Mutating an antibody against a BON domain protein

A tyrosine, the first of an adjacent pair in a helix, marks the binding site on this BON domain-containing protein from Gemmataceae. The binder is an antibody Fv.

Target sequence: MSNSLLVPTRAADILRQSPHPLLRDLEVEETSDGIVISGTLPSYYLKQMAQETLRPVLDGRKLENRIYVPEMTAAEQSPG

Starting antibody: VH: QVQLVESGPEMRKPGESLKISCKTSGYTYTYGFVAWVRQLPGKGLQWMGIIDRGLSEKRYHPSVQGHVTMSTDSSLTTAYLQWSSLKASDTGIYYCARGDESSIDSGAYSSWGQGTLVTVSS VL: DIQLTQSPDSLAVSLGERATINCKSSQSLLWPKLGKNFFAWYQHKSGQPPKLLFFWASTRASGVSDRFSGSGSGTDFTLTIDNLQAEDVALYYCQHGLGELHNFGQGTKLEIK

This is the structural model for those sequences.
């Protein structure tokens, strides 16, 4: 036990190697019971893509997708 | 390459139910999303919503929330758009759409179904 | 949600001339970390599905003539069609890909003068 660094998890390594740049900065917590992903992405579309990237490596575990997609609201309205 | 094939034209009366479909072929991903976009008579393209089986999530535009239901089949190849009670104002053309590998990150729709004409009249 | 407003609502341009269509967004579509705009242009001809022209604001989609160009960033975007041809008669739409609601602009009708 000479390793002072966390060993990258399989799920985290896959995301960091993704061809989609915005997926590489997502946070991953991987345990024997499941995988939790979190972070911020600009669209629902990208949130889905992050989940699909990990689906093949779930190995029967649960996936909890906690990625935040910002709500987009109308710009402040000007009078009439 | 990727093709989206929608079900054929439909004629209905107000108050009737309807389910239309969008089947993908040539698709390289096992899972994915489908957006529904409609054009009502004399109107422009209206984004209705998006569905993805992988997230078990749907997003509806507020203007159609509670009026339509999006779903998919268990094989992940077919998306559905469904009304439990049609209105005459639902008359229009309904497209399914999705991105390809080159445009997918941008949220743009590079692949479109041919459109399903839905006519609702007494 | 983000609103897209196109201008003009319609225009007529002589064959061989330049057509210009503008789209303004109520919020910036530029994602700073990526340096790209979540913005697209479509052509919609009667009896056909919509056709993607540009994504990332200025990236040309497959099969789109080099007479078309897309430009702009942030909140202001432009579609330009040079050397206008009869087959360019269509409705043109902008669209954004941010957030959960991916709205289209109201459309611009392009006709031959």
């Amino acid at each position: 036990m000479s390793n002072s660094l966390l060993v990258p998890t399989r799920a985290a390594d896959i995301l960091r190697q993704s061809p989609h740049p915005l997926l590489r900065d997502l946070e991953v917590e991987e345990t024997s019971d499941g995988i939790v992903i979190s972070g911020t992405l600009p669209s629902y579309y990208l949130k889905q893509m992050a989940q699909e990237t990990l689906r093949p490596v779930l190995d029967g575990r649960k996936l909890e997708n906690r990625i935040y997609v910002p709500e987009m609201t109308a710009a402040e309205q000007s009078p009439g | 390459q990727v093709q989206l094939v929608e079900s054929g034209p439909e004629m209905r009366k107000p108050g009737e139910s309807l389910k239309i479909s969008c089947k993908t072929s040539g698709y390289t991903y096992t899972y994915g999303f489908v957006a529904w976009v409609r054009q009502l008579p004399g109107k422009g393209l209206q984004w209705m919503g998006i569905i993805d089986r992988g997230l078990s999530e749907k997003r509806y535009h507020p203007s159609v929330q509670g009026h339509v239901t999006m779903s998919t089949d268990s094989s992940l190849t077919t998306a559905y758009l469904q009304w439990s009670s049609l209105k005459a104002s639902d008359t229009g053309i309904y497209y399914c759409a999705r991105g390809d590998e080159s445009s997918i990150d941008s949220g743009a729709y590079s692949s479109w179904g041919q459109g399903t004409l839905v006519t609702v009249s007494s | 949600d983000i609103q897209l407003t196109q201008s003009p609502d319609s225009l007529a341009v002589s064959l061989g001339e330049r057509a210009t269509i503008n789209c303004k967004s109520s919020q910036s579509l530029l994602w700073p970390k990526l340096g790209k705009n979540f913005f697209a242009w479509y052509q919609h001809k009667s009896g056909q599905p919509p056709k993607l022209l540009f994504f990332w604001a200025s990236t040309r989609a497959s099969g789109v003539s080099d007479r078309f160009s897309g430009s702009g960033s942030g909140t202001d975007f432009t579609l330009t069609i040079d050397n206008l041809q009869a087959e360019d008669v269509a409705l043109y739409y902008c669209q954004h890909g941010l957030g959960e609601l991916h709205n289209f602009g109201q459309g611009t009708k392009l006709e031959i003068k």

Structures and outcomes here all come from computer prediction, with no laboratory measurement behind them. Numbering runs sequentially along each chain. Antibody residues are marked heavy or light, and all others belong to the target. Each variant is built on and compared with the baseline, the best design so far, and its mutations are kept only if it does better.

Heavy G99 grazes target Y45, and light F38 rests against P42 and L46. Should heavy G99K with light F38N be expected to bind worse than the starting design?

Prediction: Yes, far worse. No reliable binding pose emerges. Lysine may not fit in the space of a glycine, and asparagine is a poor partner for nonpolar P42 and L46.

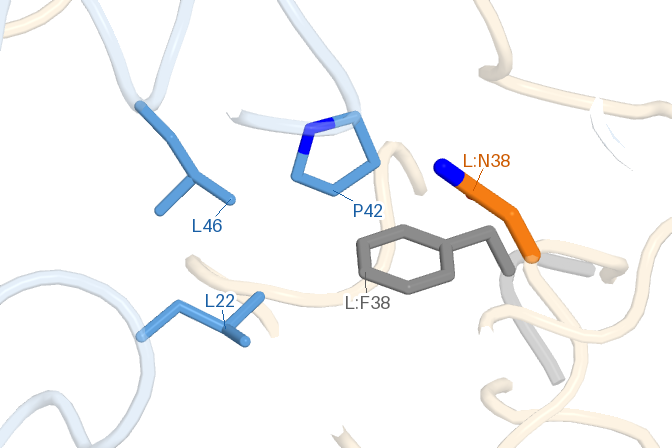
Light F38N near target L22, P42 and L46, with the old side chain gray, the new one orange and the target's residues blue. Each close-up shows one of several predicted models, with close polar atoms joined by dashes; the text goes by what most predictions agree on, which may be fewer bonds.

Heavy I104 lies against Y45 and M49, while light H102 only brushes S43. Can heavy I104E with light H102M be regarded as beneficial?

Prediction: Yes, greatly, and this becomes the baseline. Heavy E104 keeps the isoleucine's partners, reaches H20 and hydrogen bonds to Y45. Light M102 stays peripheral. Glutamate plausibly suits this spot because its carbon stem can pack while its tip accepts a hydrogen bond, though both mutations may contribute.

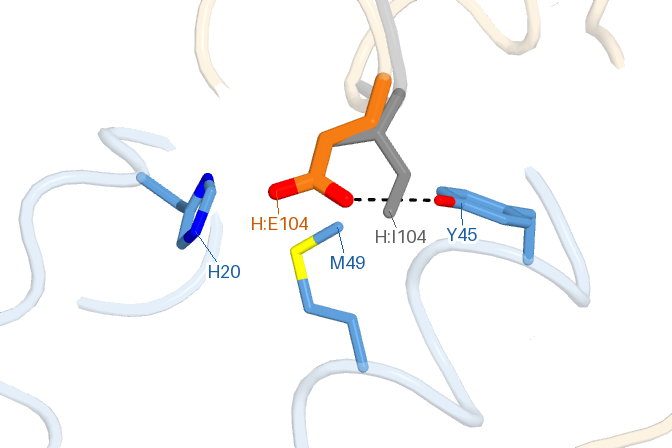
Heavy I104E with target H20, Y45 and M49.

Heavy L55 touches Q51 and R55, light L98 sits against P42 and M72, and light M102 skims S43 and Y45. Does heavy L55D with light L98Y/M102P make the modelled association less stable?

Prediction: Yes, it is less stable. Heavy D55 hydrogen bonds to Q51 but sits near the like charge of E52. Light Y98 trades M72 for T73, and light P102 makes no lasting contact. Charge repulsion or the loss of M72 could be responsible.

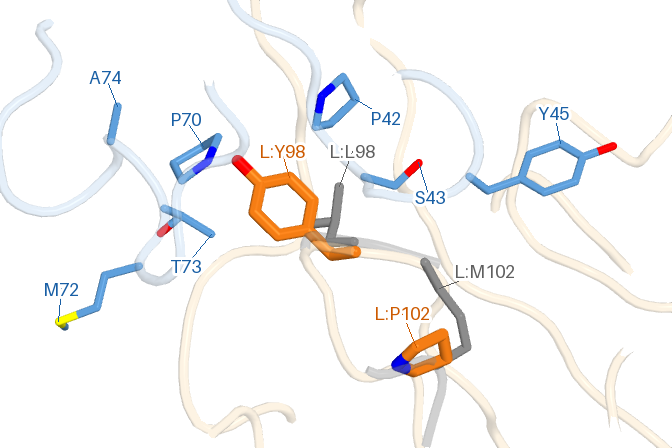
Light L98Y/M102P with target P42, S43, Y45, M72 and T73.

Light W31 spreads across T40, L41, P42 and P70, and light E100 grazes Y44. True or false: light W31Y/E100D would boost predicted affinity?

Prediction: False; it falls sharply. Light Y31 touches L22 and P42 but gives up T40, L41 and P70, while light D100 lies against the similarly charged E71. Heavy E104 also stops packing against H20 and Y45. A single ring seems too small to cover what tryptophan does.

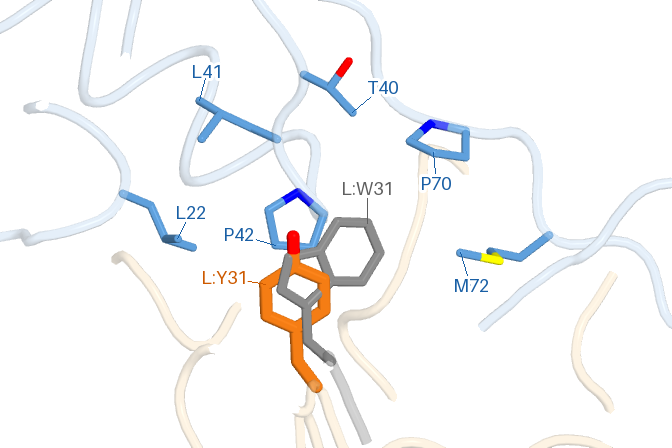
Light W31Y with target L22, T40, L41, P42 and P70.

Heavy E57 brushes Q48 and Q51, light L98 contacts P42 and M72, and light G99 forms backbone hydrogen bonds with P42 and Y44. Does heavy E57D with light L98I/G99S hurt predicted binding?

Prediction: Yes, it hurts. Heavy D57 settles against Q48 and light S99 keeps the backbone bonds, but light I98 loses M72 and only skims P42 and S43. Isoleucine branches closer to the backbone than leucine, which may spoil the fit.

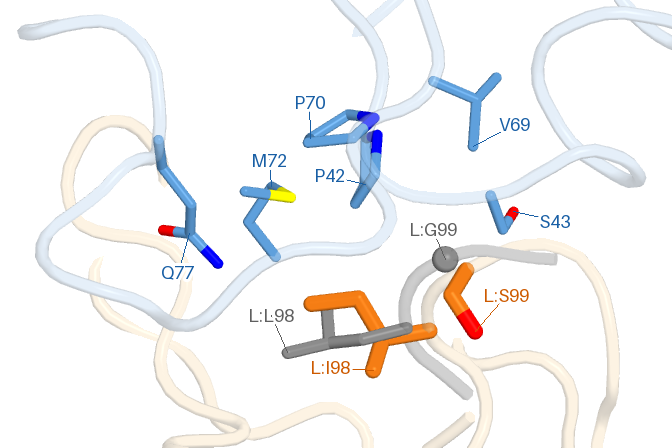
Light L98I/G99S with target P42, S43, P70 and M72.

Heavy F33 lies along Y45, Q48 and M49, and heavy I50 touches Y45. How does heavy F33H/I50L fare against the baseline?

Prediction: It fares worse. Heavy H33 gains a hydrogen bond to Q48 but loses M49, and heavy L50 leaves Y45, just grazing Q48. The new bond apparently cannot make up for the reduced nonpolar packing on this helix.

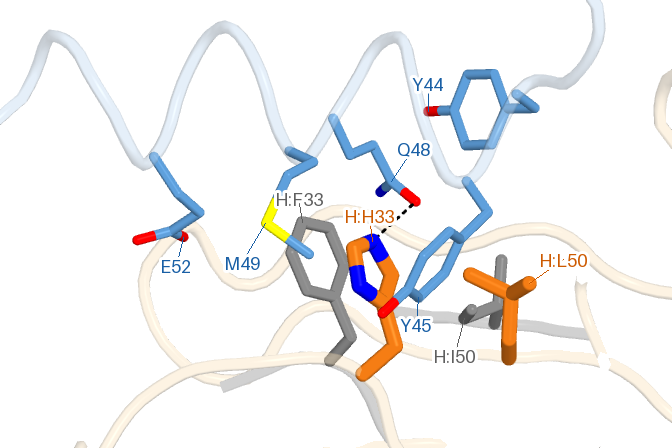
Heavy F33H/I50L with target Y44, Y45, Q48 and M49.

Light Q27 lies against M72, T73 and A74 and hydrogen bonds to the T73 backbone, while light G97 brushes S43. Should light Q27Y/G97Y be expected to bind worse than the baseline?

Prediction: Yes, worse. Light Y27 bonds to the E76 backbone instead, and light Y97 still only brushes S43. The pose shifts: heavy E57 gains a salt bridge to K47, but heavy I50 and E104 stop packing on Y45. The added bulk may push the antibody out of its earlier fit.

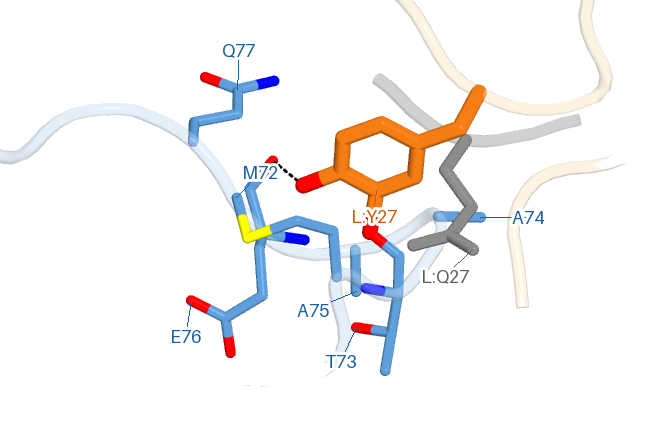
Light Q27Y with target M72, T73, A74 and E76.

Heavy E104 contacts H20, Y45 and M49, with a hydrogen bond to Y45, and light W31 covers T40, L41, P42 and P70. Can heavy E104M with light W31Y be regarded as beneficial?

Prediction: No, it is highly detrimental. Heavy M104 retains only M49, and light Y31 again reaches just L22 and P42. A second steep decline with light W31Y points toward the lost tryptophan, though the missing bond to Y45 may matter too.

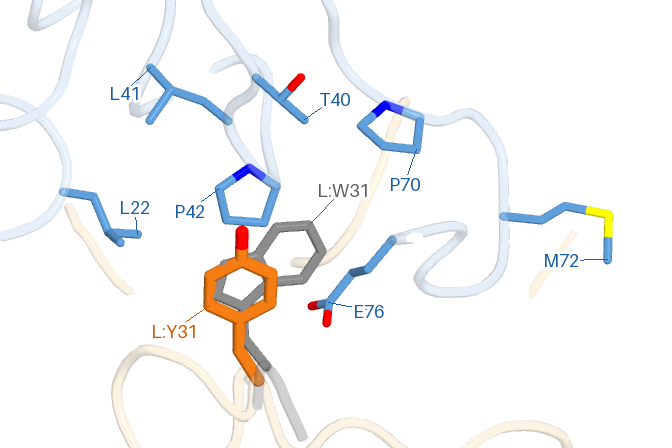
Light W31Y with target L22, T40, L41, P42 and P70.

Light Q27 runs along M72, T73 and A74, and light G97 is marginally in touch with S43. Does light Q27H/G97T make the modelled association less stable?

Prediction: Yes, stability drops. Light H27 bonds to the backbone of M72 and T73 but packs only on M72. Light T97 adds nothing, and heavy E104 loses H20. Flexible glutamine may follow this target loop better than a ring, or light position 97 may have little room for a side chain.

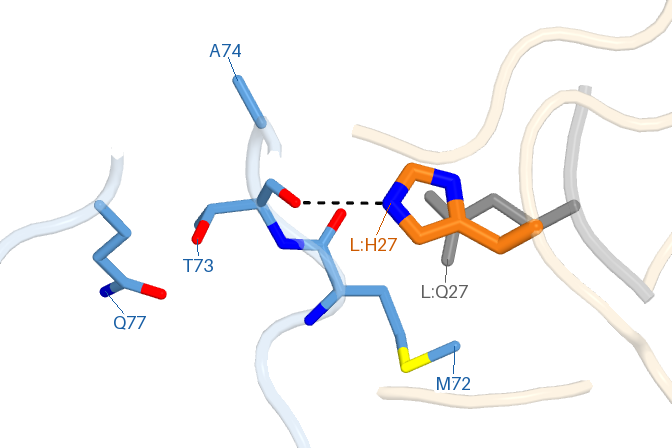
Light Q27H with target M72, T73 and A74.

Light F38 rests on P42 and L46, and light G99 bonds to the backbone of P42 and Y44. True or false: light F38Y/G99S would boost predicted affinity?

Prediction: False; it drops steeply, and the complex cannot be modelled with confidence. Light S99 preserved the backbone bonds earlier, so suspicion leans toward light Y38, whose hydroxyl may be unwelcome against this nonpolar patch.

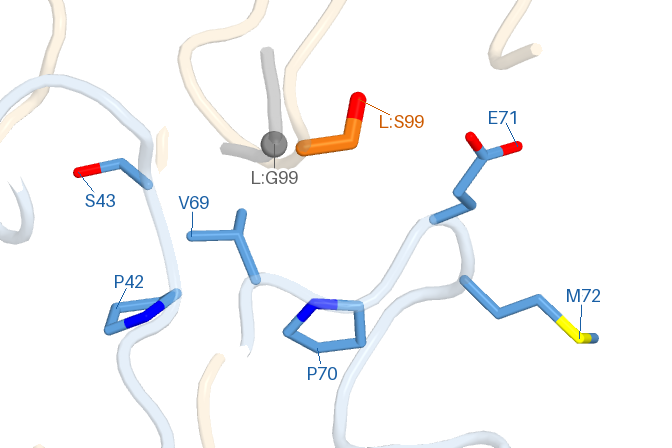
Light G99S with target P42, S43, P70 and M72.

Light S28 has no regular contact with the target, whereas light L98 touches P42 and M72. Does light S28D/L98Y hurt predicted binding?

Prediction: Yes, badly. Light D28 just grazes T73, light Y98 keeps P42 without M72, and light Q27 stops packing on T73. Once more, replacing the leucine costs contact with M72, which suggests its shape matters, although the new charge may add to the decline.

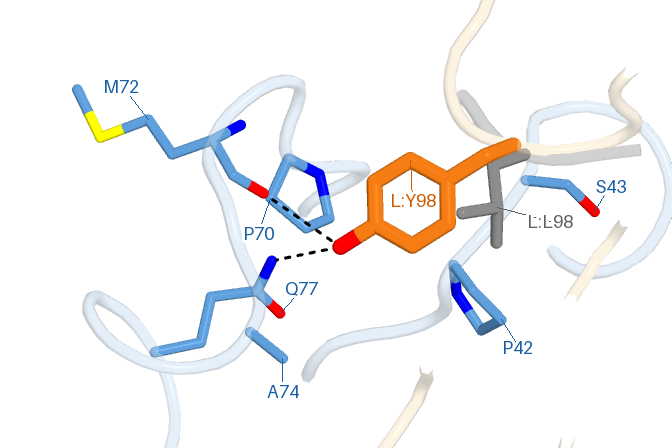
Light L98Y with target P42, S43, P70 and M72.

Heavy Y31 touches E52, light L34 touches L22, and light F38 meets P42 and L46. How does heavy Y31H with light L34P/F38V fare against the baseline?

Prediction: It fares far worse, with no trustworthy pose to inspect. Proline could distort the first light-chain binding loop, and valine may be too short to span P42 and L46.

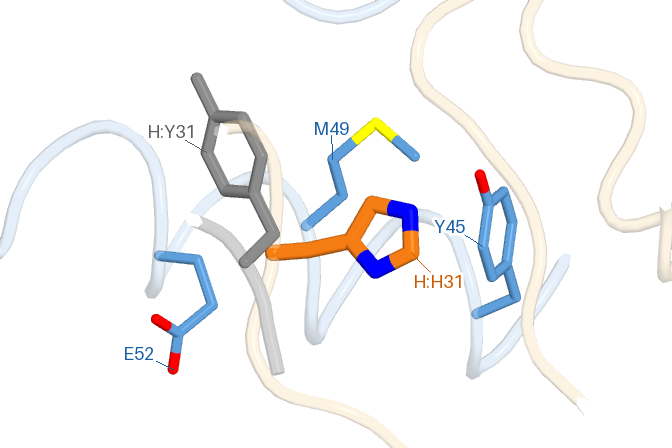
Heavy Y31H with target Y45, M49 and E52.

Heavy F33 contacts Y45, Q48 and M49, heavy I50 contacts Y45, and heavy D105 lies against H20 and L46, hydrogen bonding to H20. Should heavy F33L/I50L/D105T be expected to bind worse than the baseline?

Prediction: Yes, worse. Heavy L33 misses M49, heavy L50 only skims Y44, and heavy T105 keeps its neighbors but loses the hydrogen bond. Heavy E104 also lets go of H20. Thinner packing on the helix and a looser hold on the histidine probably both count.

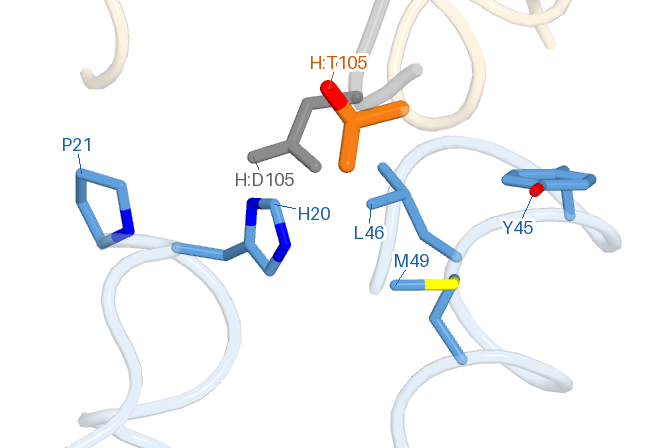
Heavy D105T with target H20, P21, Y45 and L46.

Heavy E104 touches H20, Y45 and M49 and bonds to Y45, light L34 meets L22, and light F38 spans P42 and L46. Can heavy E104M with light L34I/F38L be regarded as beneficial?

Prediction: No, it is detrimental. Heavy M104 keeps the packing but not the hydrogen bond, light I34 still meets L22, and light L38 loses L46. Leucine allows a pose where asparagine, tyrosine and valine variants did not, yet seems an incomplete substitute for phenylalanine.

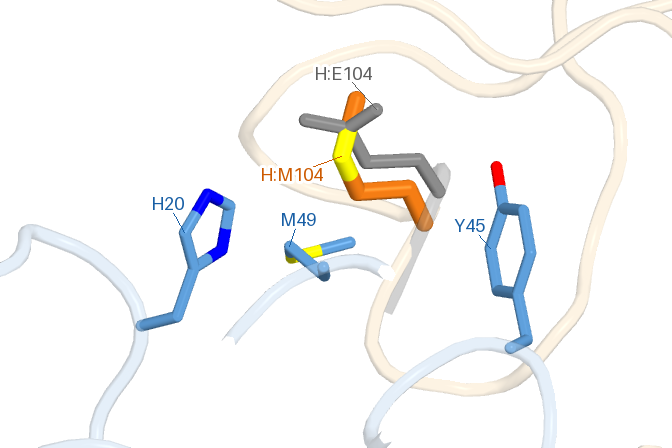
Heavy E104M with target H20, Y45 and M49.

Heavy L55 lies against Q51 and R55, light L98 against P42 and M72, and light E100 brushes Y44. Does heavy L55D with light L98Y/E100D make the modelled association less stable?

Prediction: Yes, much less stable, and no dependable pose is found. Each mutation has already appeared in a losing variant, so their costs may accumulate, but there are no contacts to show how.

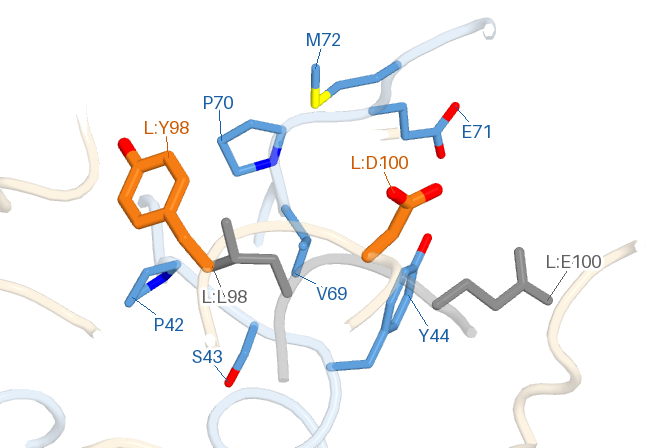
Light L98Y/E100D with target P42, Y44, E71 and M72.

Heavy F33 touches Y45, Q48 and M49, heavy L55 touches Q51 and R55, and light W31 covers T40, L41, P42 and P70. True or false: heavy F33Y/L55F with light W31F would boost predicted affinity?

Prediction: False; it falls a long way. Heavy F55 extends to E52, L58 and L63, but heavy Y33 loses Q48, and light F31, like tyrosine before it, holds only L22 and P42. Heavy E104 and D105 also shed packing, on Y45 and L46 respectively. Extra contact elsewhere apparently does not offset these losses.

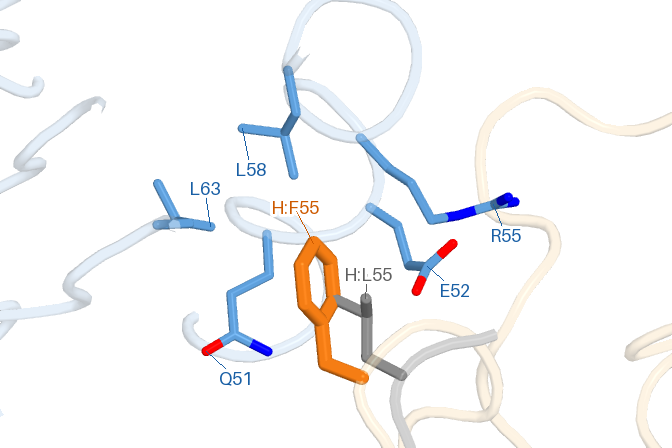
Heavy L55F with target Q51, E52, R55, L58 and L63.

Heavy E104 contacts H20, Y45 and M49 and bonds to Y45, while light L30 and L101 make no consistent target contact. Does heavy E104I with light L30F/L101V hurt predicted binding?

Prediction: No, it helps, and this becomes the baseline. Heavy I104 touches only M49, light F30 and V101 stay off the target, and light W31 gains L22. The contacts do not readily explain the improvement. The light mutations may help indirectly by shaping their loops.

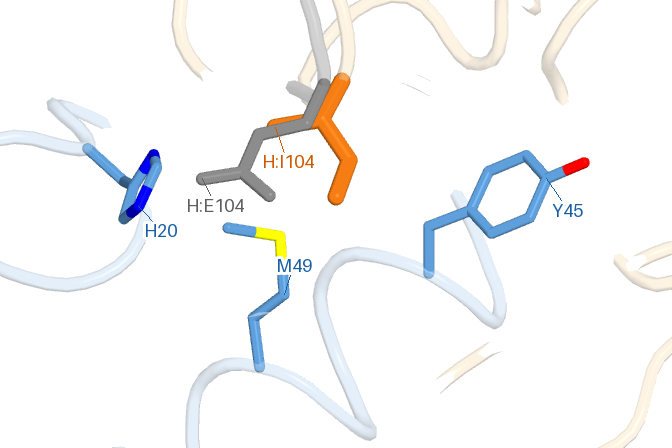
Heavy E104I with target H20, Y45 and M49.

Heavy L55 now rests on Q51 and E52, and heavy I104 on M49. How does heavy L55D/I104E fare against the baseline?

Prediction: It fares better and becomes the baseline. Heavy D55 hydrogen bonds to Q48 and Q51, despite the nearby charge of E52. Heavy E104 regains H20 and its bond to Y45, while heavy E57 stops packing on Q48. The added polar bonds probably outweigh the repulsion. Both earlier variants with heavy L55D also carried light L98Y, which may have masked a benefit.

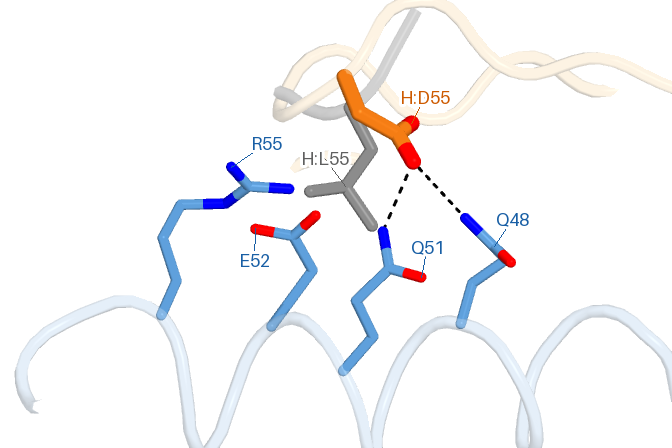
Heavy L55D with target Q48, Q51, E52 and R55.

That last variant is the best overall, with a confidently modelled interface and predicted binding far better than at the start. It carries heavy L55D/I104E and light L30F/L101V/H102M.

Final antibody: VH: QVQLVESGPEMRKPGESLKISCKTSGYTYTYGFVAWVRQLPGKGLQWMGIIDRGDSEKRYHPSVQGHVTMSTDSSLTTAYLQWSSLKASDTGIYYCARGDESSEDSGAYSSWGQGTLVTVSS VL: DIQLTQSPDSLAVSLGERATINCKSSQSLFWPKLGKNFFAWYQHKSGQPPKLLFFWASTRASGVSDRFSGSGSGTDFTLTIDNLQAEDVALYYCQHGLGEVMNFGQGTKLEIK

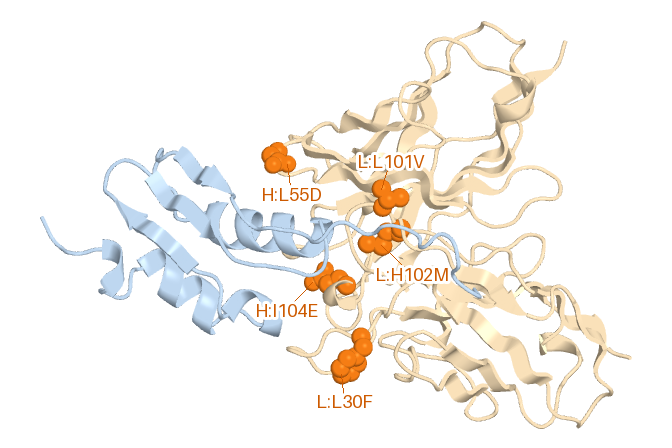
The final complex, with the target pale blue, the antibody pale orange and side chains that differ from the start as orange spheres.

What does this target want from a binder? No mutation is tested alone, so the lessons are inferences. Around target P42, the predictions favor closely fitted nonpolar side chains: tryptophan at light 31 to reach T40, L41 and P70, phenylalanine at light 38 to reach L46, and leucine at light 98 to reach M72. They also favor keeping light G99 for backbone bonds to P42 and Y44, and light Q27 along T73. The salt bridge from light K33 to D25 remains, though it is never tested.

Along the helix bearing Y44 and Y45, the predictions favor phenylalanine at heavy 33 and isoleucine at heavy 50, flanked by acids that accept hydrogen bonds: heavy D55 to Q48 and Q51, heavy E104 to Y45, and heavy D105 to H20. Glutamate at heavy 104 is not essential, since isoleucine also appears in an improved design.

The predictions argue against smaller rings at light 31, smaller or more polar residues at light 38, tyrosine or isoleucine at light 98, and rings at light 27 combined with added bulk at light 97. Above all, they disfavor giving up the packing around P42 for new contacts elsewhere.